The target is Tail protein.

Target sequence: MKVKALEGDTVDSLCFRYYGTTQGVTEKVLDANPGLCQQVFLDAGQEVEMPEPEKKKREMIQLWGE

Starting binder sequence: SNWSSLSAEEREALIAEVRATVRRARREGDPSGLAELIDRISQLDMSPLRLQLLLNMIVFMVKVRGDRRKFDMAARSVRNILVGFLEAQ

The two are predicted to dock like this:
Amino acid sequence: MKVKALEGDTVDSLCFRYYGTTQGVTEKVLDANPGLCQQVFLDAGQEVEMPEPEKKKREMIQLWGE
Amino acid sequence: SNWSSLSAEEREALIAEVRATVRRARREGDPSGLAELIDRISQLDMSPLRLQLLLNMIVFMVKVRGDRRKFDMAARSVRNILVGFLEAQ
């Protein structure tokens, strides 16, 4: 899913806005957007790829391993 | 290399240290203590991309330390990224 950054956004602010957390998602966003780790602030309207969260997979693995 | 596991107590203590270090950096306008903390925490098997992002934010904080707003916004971002990393440990 591609989202548009707001003026002054950072990677963590996008993660909180679209995932509700930075836990377990920061690397996925950085991997999906080459060069994003070089930016401190994002530009207004900048498109950022926000991959599908892996929380459902991790929860399923925990339950399945019971 | 560092051992990659933390006890819950060690994790909570590091998270508290991150928050205190960020408050100090913002109060003093100096990110050096935060840079040292990033180096220590990176030994917990931190990914190269997360480490690169954090270090770029420190360099930015040095460059803009006369601009309180930009400095504080970057400091907040460093805090959030480190806490999120530690919570996943």
């Amino acid at each position: 899913m591609k989202v548009k950054a707001l003026e002054g956004d950072t990677v963590d602010s996008l993660c909180f806005r679209y995932y509700g957390t930075t836990q377990g998602v920061t690397e996925k966003v950085l991997d999906a957007n080459p060069g994003l780790c070089q930016q401190v602030f994002l530009d207004a309207g900048q498109e950022v790829e926000m991959p599908e969260p892996e929380k459902k997979k991790r929860e399923m693995i925990q339950l399945w391993g019971e | 290399s560092n051992w990659s596991s933390l006890s819950a107590e060690e994790r909570e203590a590091l998270i508290a240290e991150v928050r205190a270090t960020v408050r100090r950096a913002r109060r003093e306008g100096d990110p050096s203590g935060l840079a040292e903390l990033i180096d220590r925490i990176s030994q917990l098997d931190m990914s190269p991309l997360r480490l690169q992002l954090l270090l770029n934010m420190i360099v930015f904080m040095v460059k803009v330390r006369g601009d309180r707003r930009k400095f504080d916004m970057a400091a907040r971002s460093v805090r959030n990224i480190l806490v999120g990393f530690l919570e996943a440990q």

All structures and binding effects here are computed, and experiments might show otherwise.

The first mutant, L49F/L53T, scores far below the starting binder, which serves as the template. In the template's helix 3, L49 lies against target L30 and D31, and L53 meets target V11, L30 and C37. The mutant cannot be placed reliably on the target. A bulky ring at 49 or a short, polar side chain at 53 could spoil this largely nonpolar fit, but the two effects cannot be separated.

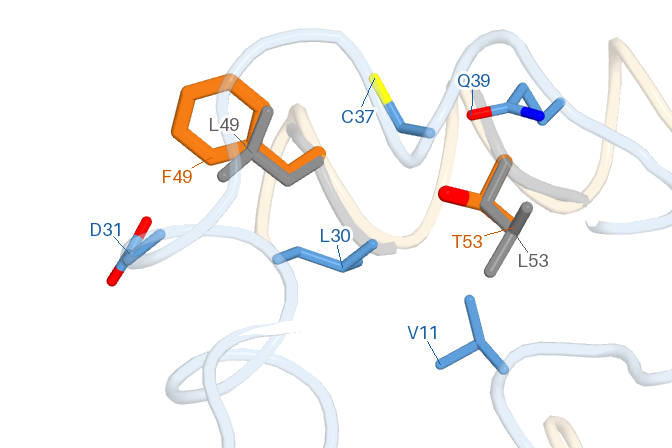
L49F/L53T laid onto the template's pose near target V11, L30, D31 and C37, with old side chains gray, new ones orange and target residues blue. These views use one predicted model apiece and draw its polar contacts as dashes; the text goes by what most predictions agree on, which may be fewer bonds.

N80V, in helix 4, is predicted to be very harmful. Asparagine hydrogen-bonds to target D12 and rests against D12 and F16, whereas valine only grazes target S13. Binder S77 also loses its packing on target T10. Valine has no donor to offer the aspartate, which probably accounts for much of the loss.

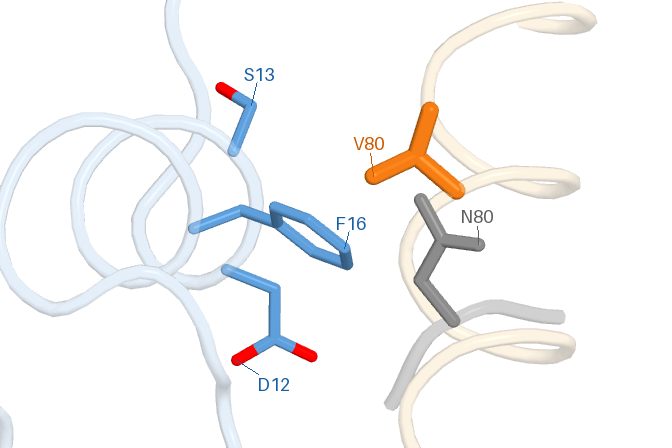
N80V with target D12, S13 and F16.

With N80I, computed binding again goes down sharply, and no dependable pose emerges. Isoleucine offers more nonpolar surface than valine, but it too branches close to the backbone and cannot replace the hydrogen bond to target D12. Hydrophobic bulk alone appears insufficient here.

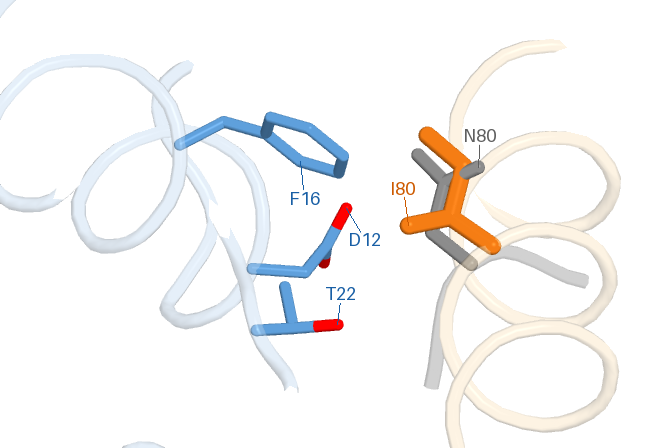
N80I with target D12, F16 and T22.

Q52W scores below the template. The glutamine, in helix 3, touches target C37, and tryptophan keeps that contact while also reaching target Q38. The contacts do not explain the decline, but they show that touching more of the target need not improve a design.

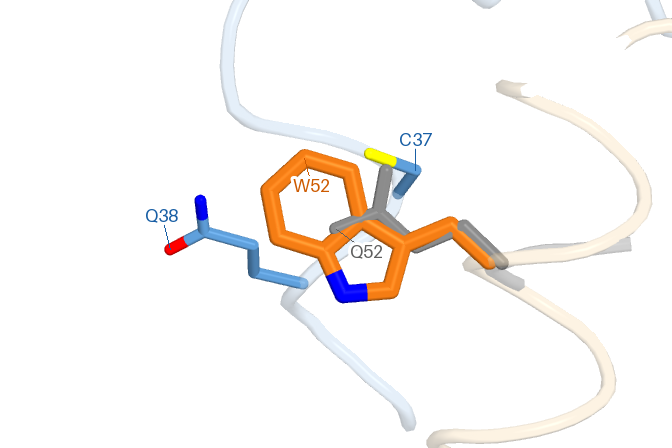
Q52W with target C37 and Q38.

Computed binding goes down with R76Q. This helix 4 arginine only brushes target T10, and glutamine makes no lasting contact. So small a change in contact is a weak explanation, though the lost positive charge may matter near a surface that carries aspartates.

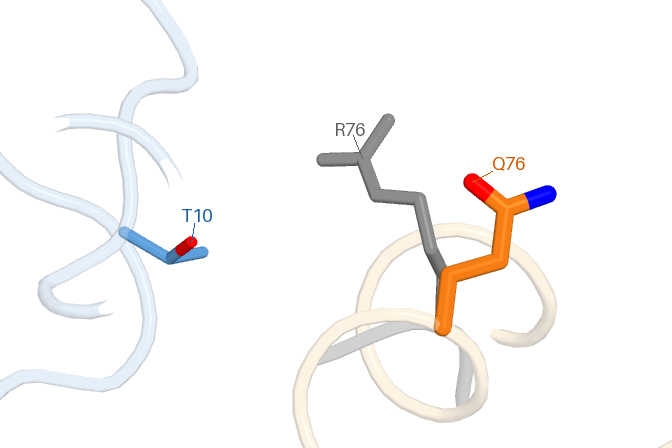
R76Q with target T10.

The mutation L53M is predicted to be strongly harmful. Methionine retains leucine's contacts with target V11 and L30 but loses C37, and a new contact between binder M57 and target T10 does not compensate. Both side chains are hydrophobic, so the site seems to depend on shape, with branched leucine fitting better than a flexible, unbranched chain.

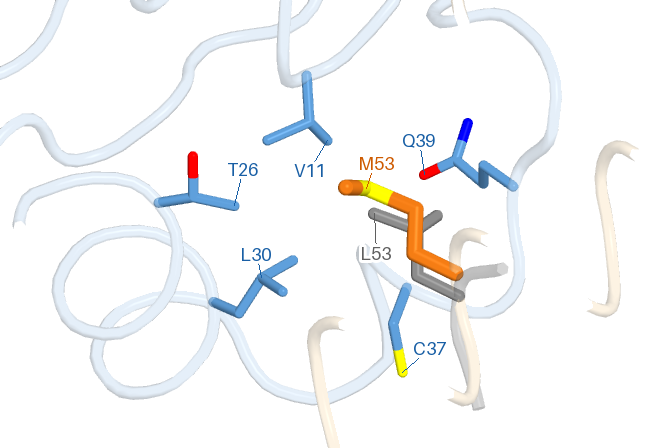
L53M with target V11, L30 and C37.

S77A scores below the template. Serine, in helix 4, lies against target T10 and hydrogen-bonds to target D12, and alanine preserves only the T10 contact. Since the mutation removes just the hydroxyl, the bond to D12 is the likely source of the difference.

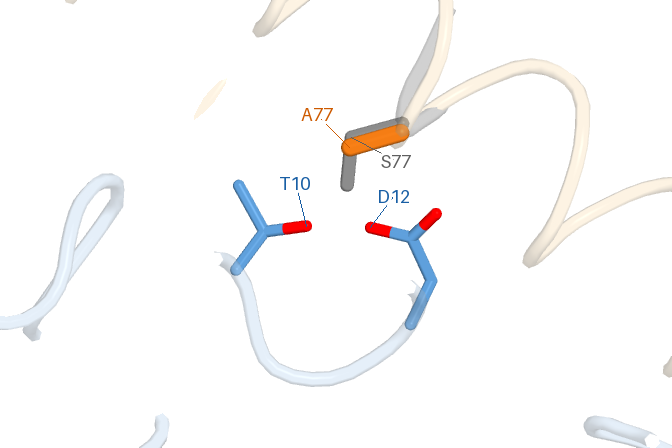
S77A with target T10 and D12.

A88L, near the end of helix 4, is predicted to be harmful. Leucine skims target Q23 just as alanine does, and binder M57 picks up a contact with target T10. Neither observation accounts for the result, although the larger side chain evidently finds no additional surface to cover.

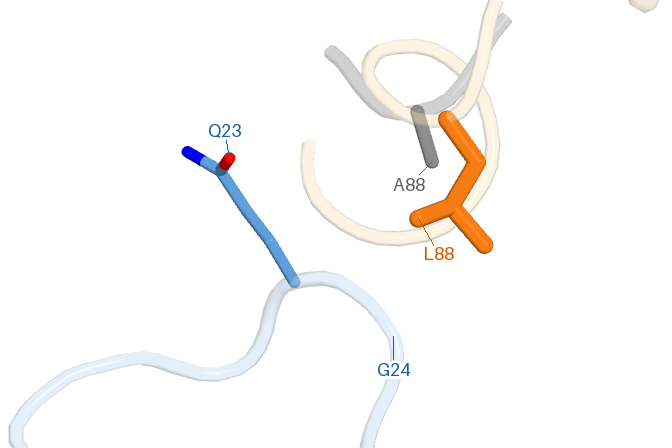
A88L with target Q23 and G24.

For S77Q, computed binding falls steeply. The mutant has no well-defined position on the target. Glutamine can donate hydrogen bonds, but it may be too long for the space that serine occupies beside target T10 and D12.

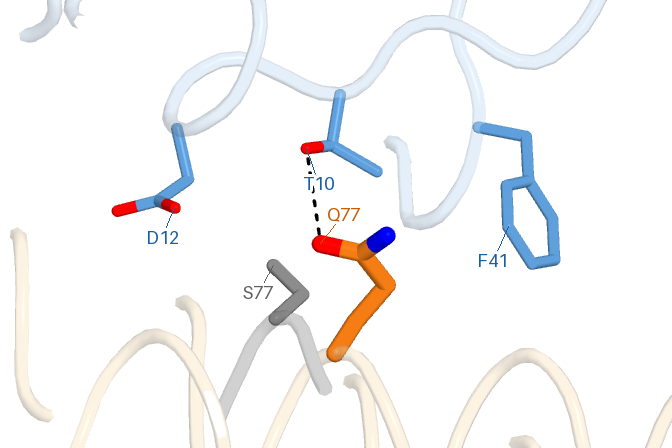
S77Q with target T10, D12 and F41.

S77N likewise scores far below the template. Even this shorter amide gives no reliable complex in place of serine's contacts with target T10 and D12. Together, the three substitutions suggest that size comes first at position 77: dropping the hydroxyl has a cost, but enlarging the side chain costs more.

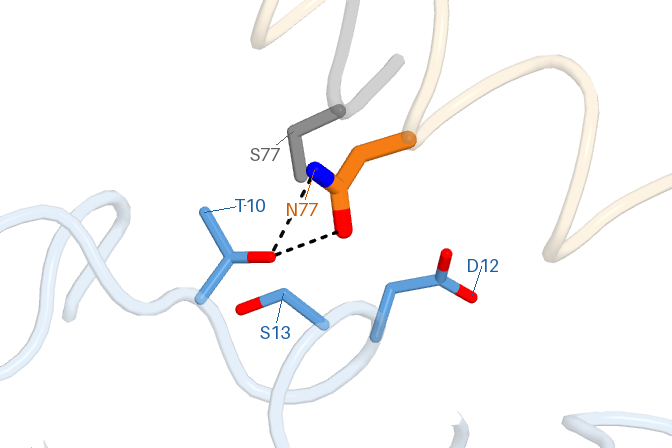
S77N with target T10, D12 and S13.

G84Y is predicted to be highly harmful. The helix 4 glycine sits lightly against the target loop at T22 and Q23, and with tyrosine the binder's placement becomes uncertain. Glycine usually weakens a helix, but here its lack of a side chain may let the two chains approach closely.

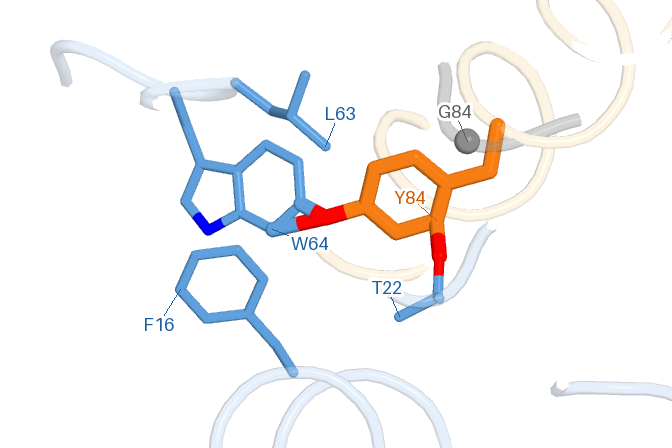
G84Y with target F16, T22, L63 and W64.

With E87D, computed binding goes down a long way. Glutamate in helix 4 rests on target Q23, which aspartate hardly reaches, while binder M57 gains a contact with target T10. The charge is unchanged, so shorter reach or aspartate's poorer helix propensity may be responsible, though the drop is large for so modest a change in contact.

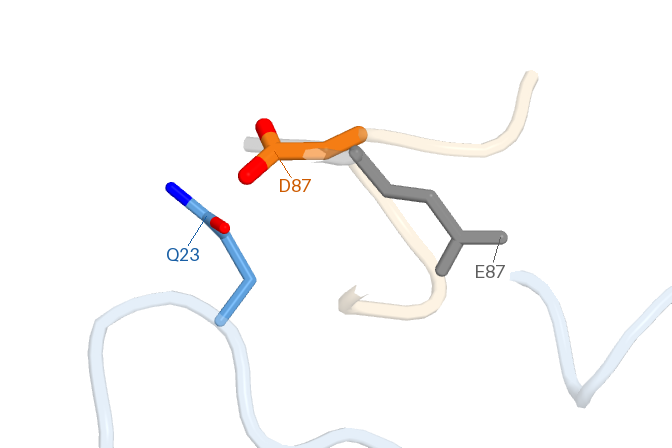
E87D with target Q23.

The double mutant V62N/M73R scores above the template. Position 62, in helix 3, has no persistent target contact as either residue. In helix 4, M73 touches target G8 and F41, whereas arginine keeps F41 and both packs against and hydrogen-bonds to target T10. A long side chain with a polar tip suits this mixed surface, making M73R the more obvious explanation, but neither mutation is tested alone. Both enter the template.

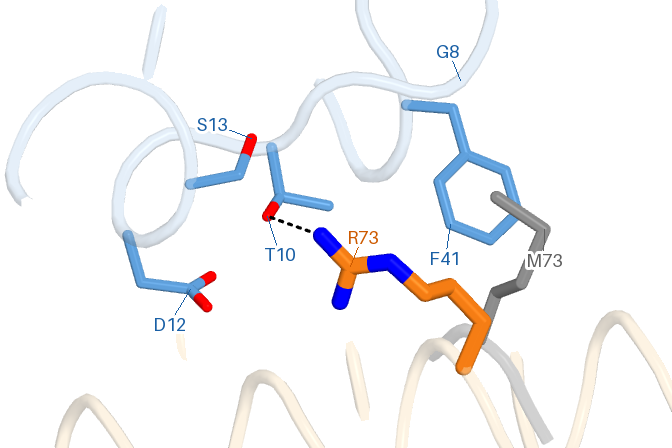
M73R with target G8, T10 and F41.

L53N/E87F is predicted to be very harmful relative to this new template. Before the change, L53 meets target V11, L30 and C37, and the backbone of E87 hydrogen-bonds to target Q23. Afterward there is no trustworthy pose. An amide in the nonpolar site at 53 is a plausible cause, but the ring at 87 could contribute too.

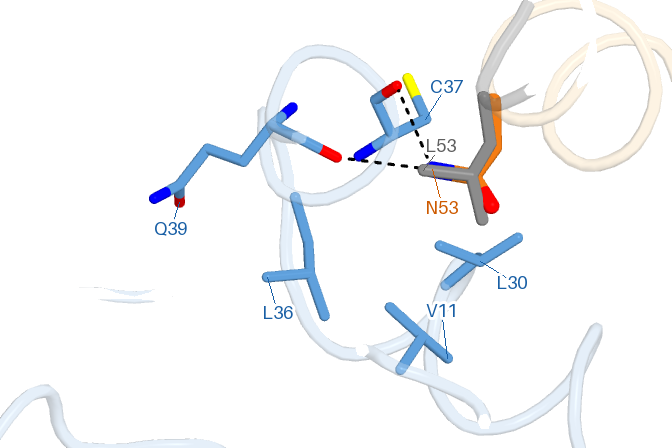
L53N with target V11, L30 and C37.

Computed binding goes up with L49N. Leucine lies against target L30 and D31, while asparagine keeps L30 and forms a hydrogen bond to D31. Elsewhere, binder E87 gains packing on target Q23 and binder K70 loses target F41. Giving the aspartate a polar partner at the edge of the hydrophobic patch probably helps, and N49 is carried forward.

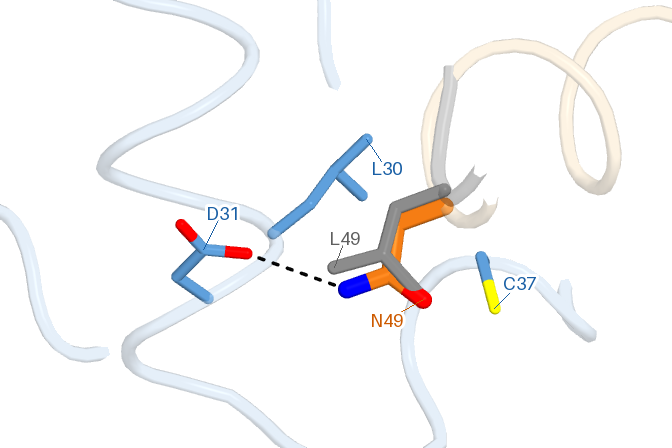
L49N with target L30, D31 and C37.

R73A/G84F scores far below the template. Here R73 hydrogen-bonds to the backbone of target G8 and leans on F41, and G84 lies close to target T22, Q23 and G24. The mutant yields no convincing complex. It removes a long contacting side chain and adds a ring where tyrosine was poorly tolerated, so either mutation might suffice.

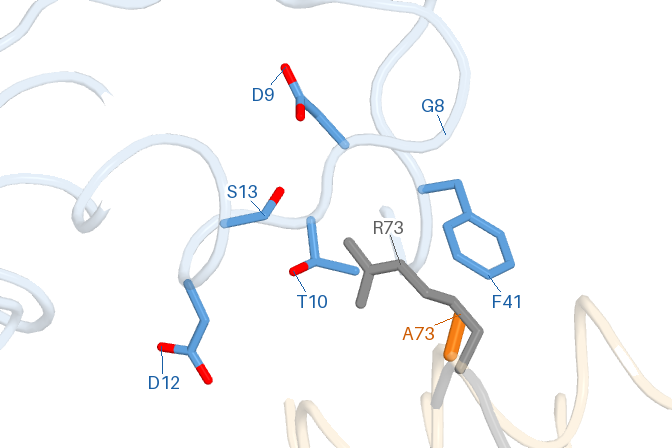
R73A with target G8, T10 and F41.

R50A, in helix 3, is predicted to be very helpful. The template's arginine packs against target T26, while alanine makes only glancing contact with target E27 and L30. The gains appear elsewhere: the backbone of binder S47 hydrogen-bonds to target E27, binder I81 meets target T26, and binder G84 forms a backbone-to-backbone hydrogen bond with target G24. The backbone bond from binder E87 to target Q23 is lost. Removing the long side chain seems to let the binder settle more closely, and A50 joins the template.

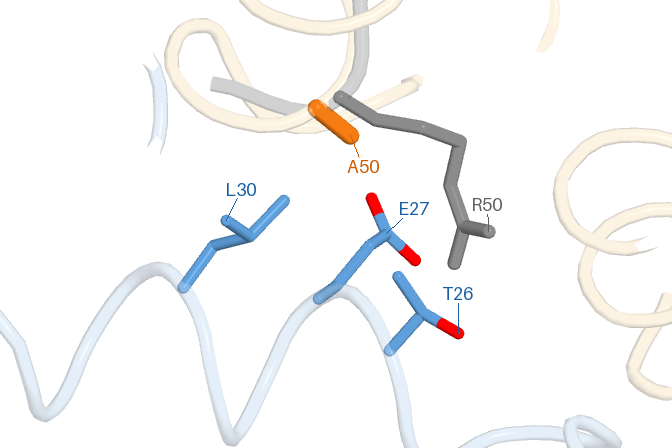
R50A with target T26, E27 and L30.

For N49K/A50R, computed binding drops sharply. N49 in this template hydrogen-bonds to target D31 and touches C37. Lysine instead forms a salt bridge with D31 and contacts target L30 and C37, while the restored R50 touches target T26 and forms a salt bridge with E27. The binder regains its E87 backbone bond but loses all three contacts that arrived with A50. This pattern implicates arginine's bulk, although lysine's share is unknown. Two new salt bridges do not make up for the altered fit.

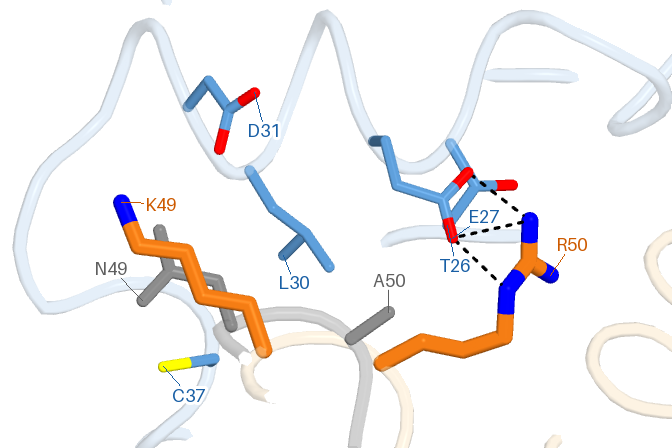
N49K/A50R with target E27, L30, D31 and C37.

N80H is predicted to be harmless, scoring about level with the template. Histidine reproduces asparagine's hydrogen bond to target D12, its packing on D12 and F16, and its backbone bond to target T22. Binder A50 gains packing on target E27 and binder S77 a hydrogen bond to target T10, without a clear benefit. Unlike valine and isoleucine, histidine is a donor, which may explain why it is tolerated. The template keeps N80.

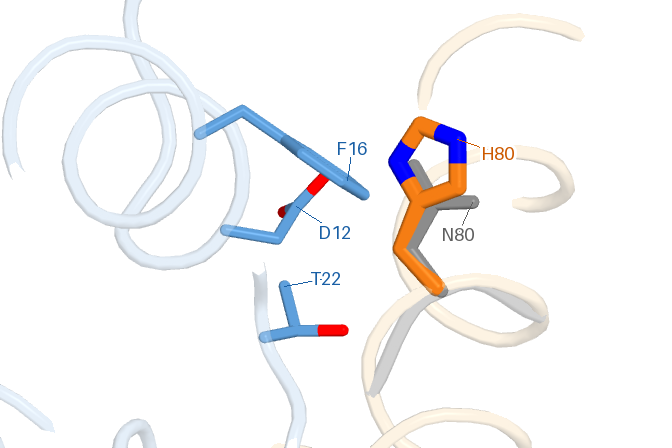
N80H with target D12, F16 and T22.

The best design is therefore L49N/R50A/V62N/M73R, which scores far above the starting binder and has a confidently predicted interface.

Final binder sequence: SNWSSLSAEEREALIAEVRATVRRARREGDPSGLAELIDRISQLDMSPNALQLLLNMIVFMNKVRGDRRKFDRAARSVRNILVGFLEAQ

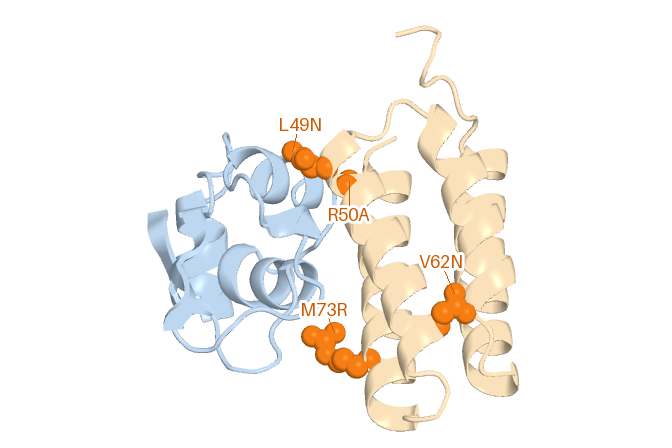
The final complex, with the target pale blue, the binder pale orange and side chains that differ from the start shown as orange spheres.

Against this target, the predictions favor a snug hydrophobic contact from helix 3 with polar partners around it. Leucine at binder position 53 fits target V11, L30 and C37, while binder M57 and F60, which are not varied here, cover target V40 and, in the case of F60, F41. At the margin, asparagine at 49 pairs with target D31, and glutamine is preferred to tryptophan at 52. Alanine at 50 is strongly favored over arginine, apparently because it leaves room for neighboring contacts.

Along helix 4, the predictions favor two hydrogen-bond donors for target D12: a small serine at 77, and asparagine or histidine at 80. Arginine at 73, introduced together with N62, links target G8, T10 and F41. Glycine at 84 allows backbone contact with target G24, glutamate at 87 reaches target Q23, and arginine at 76 and alanine at 88 are worth retaining. The changes to avoid are replacing L53, enlarging positions 77 or 84, placing a branched hydrophobic residue at 80, shortening E87, and pursuing salt bridges at the expense of a close fit.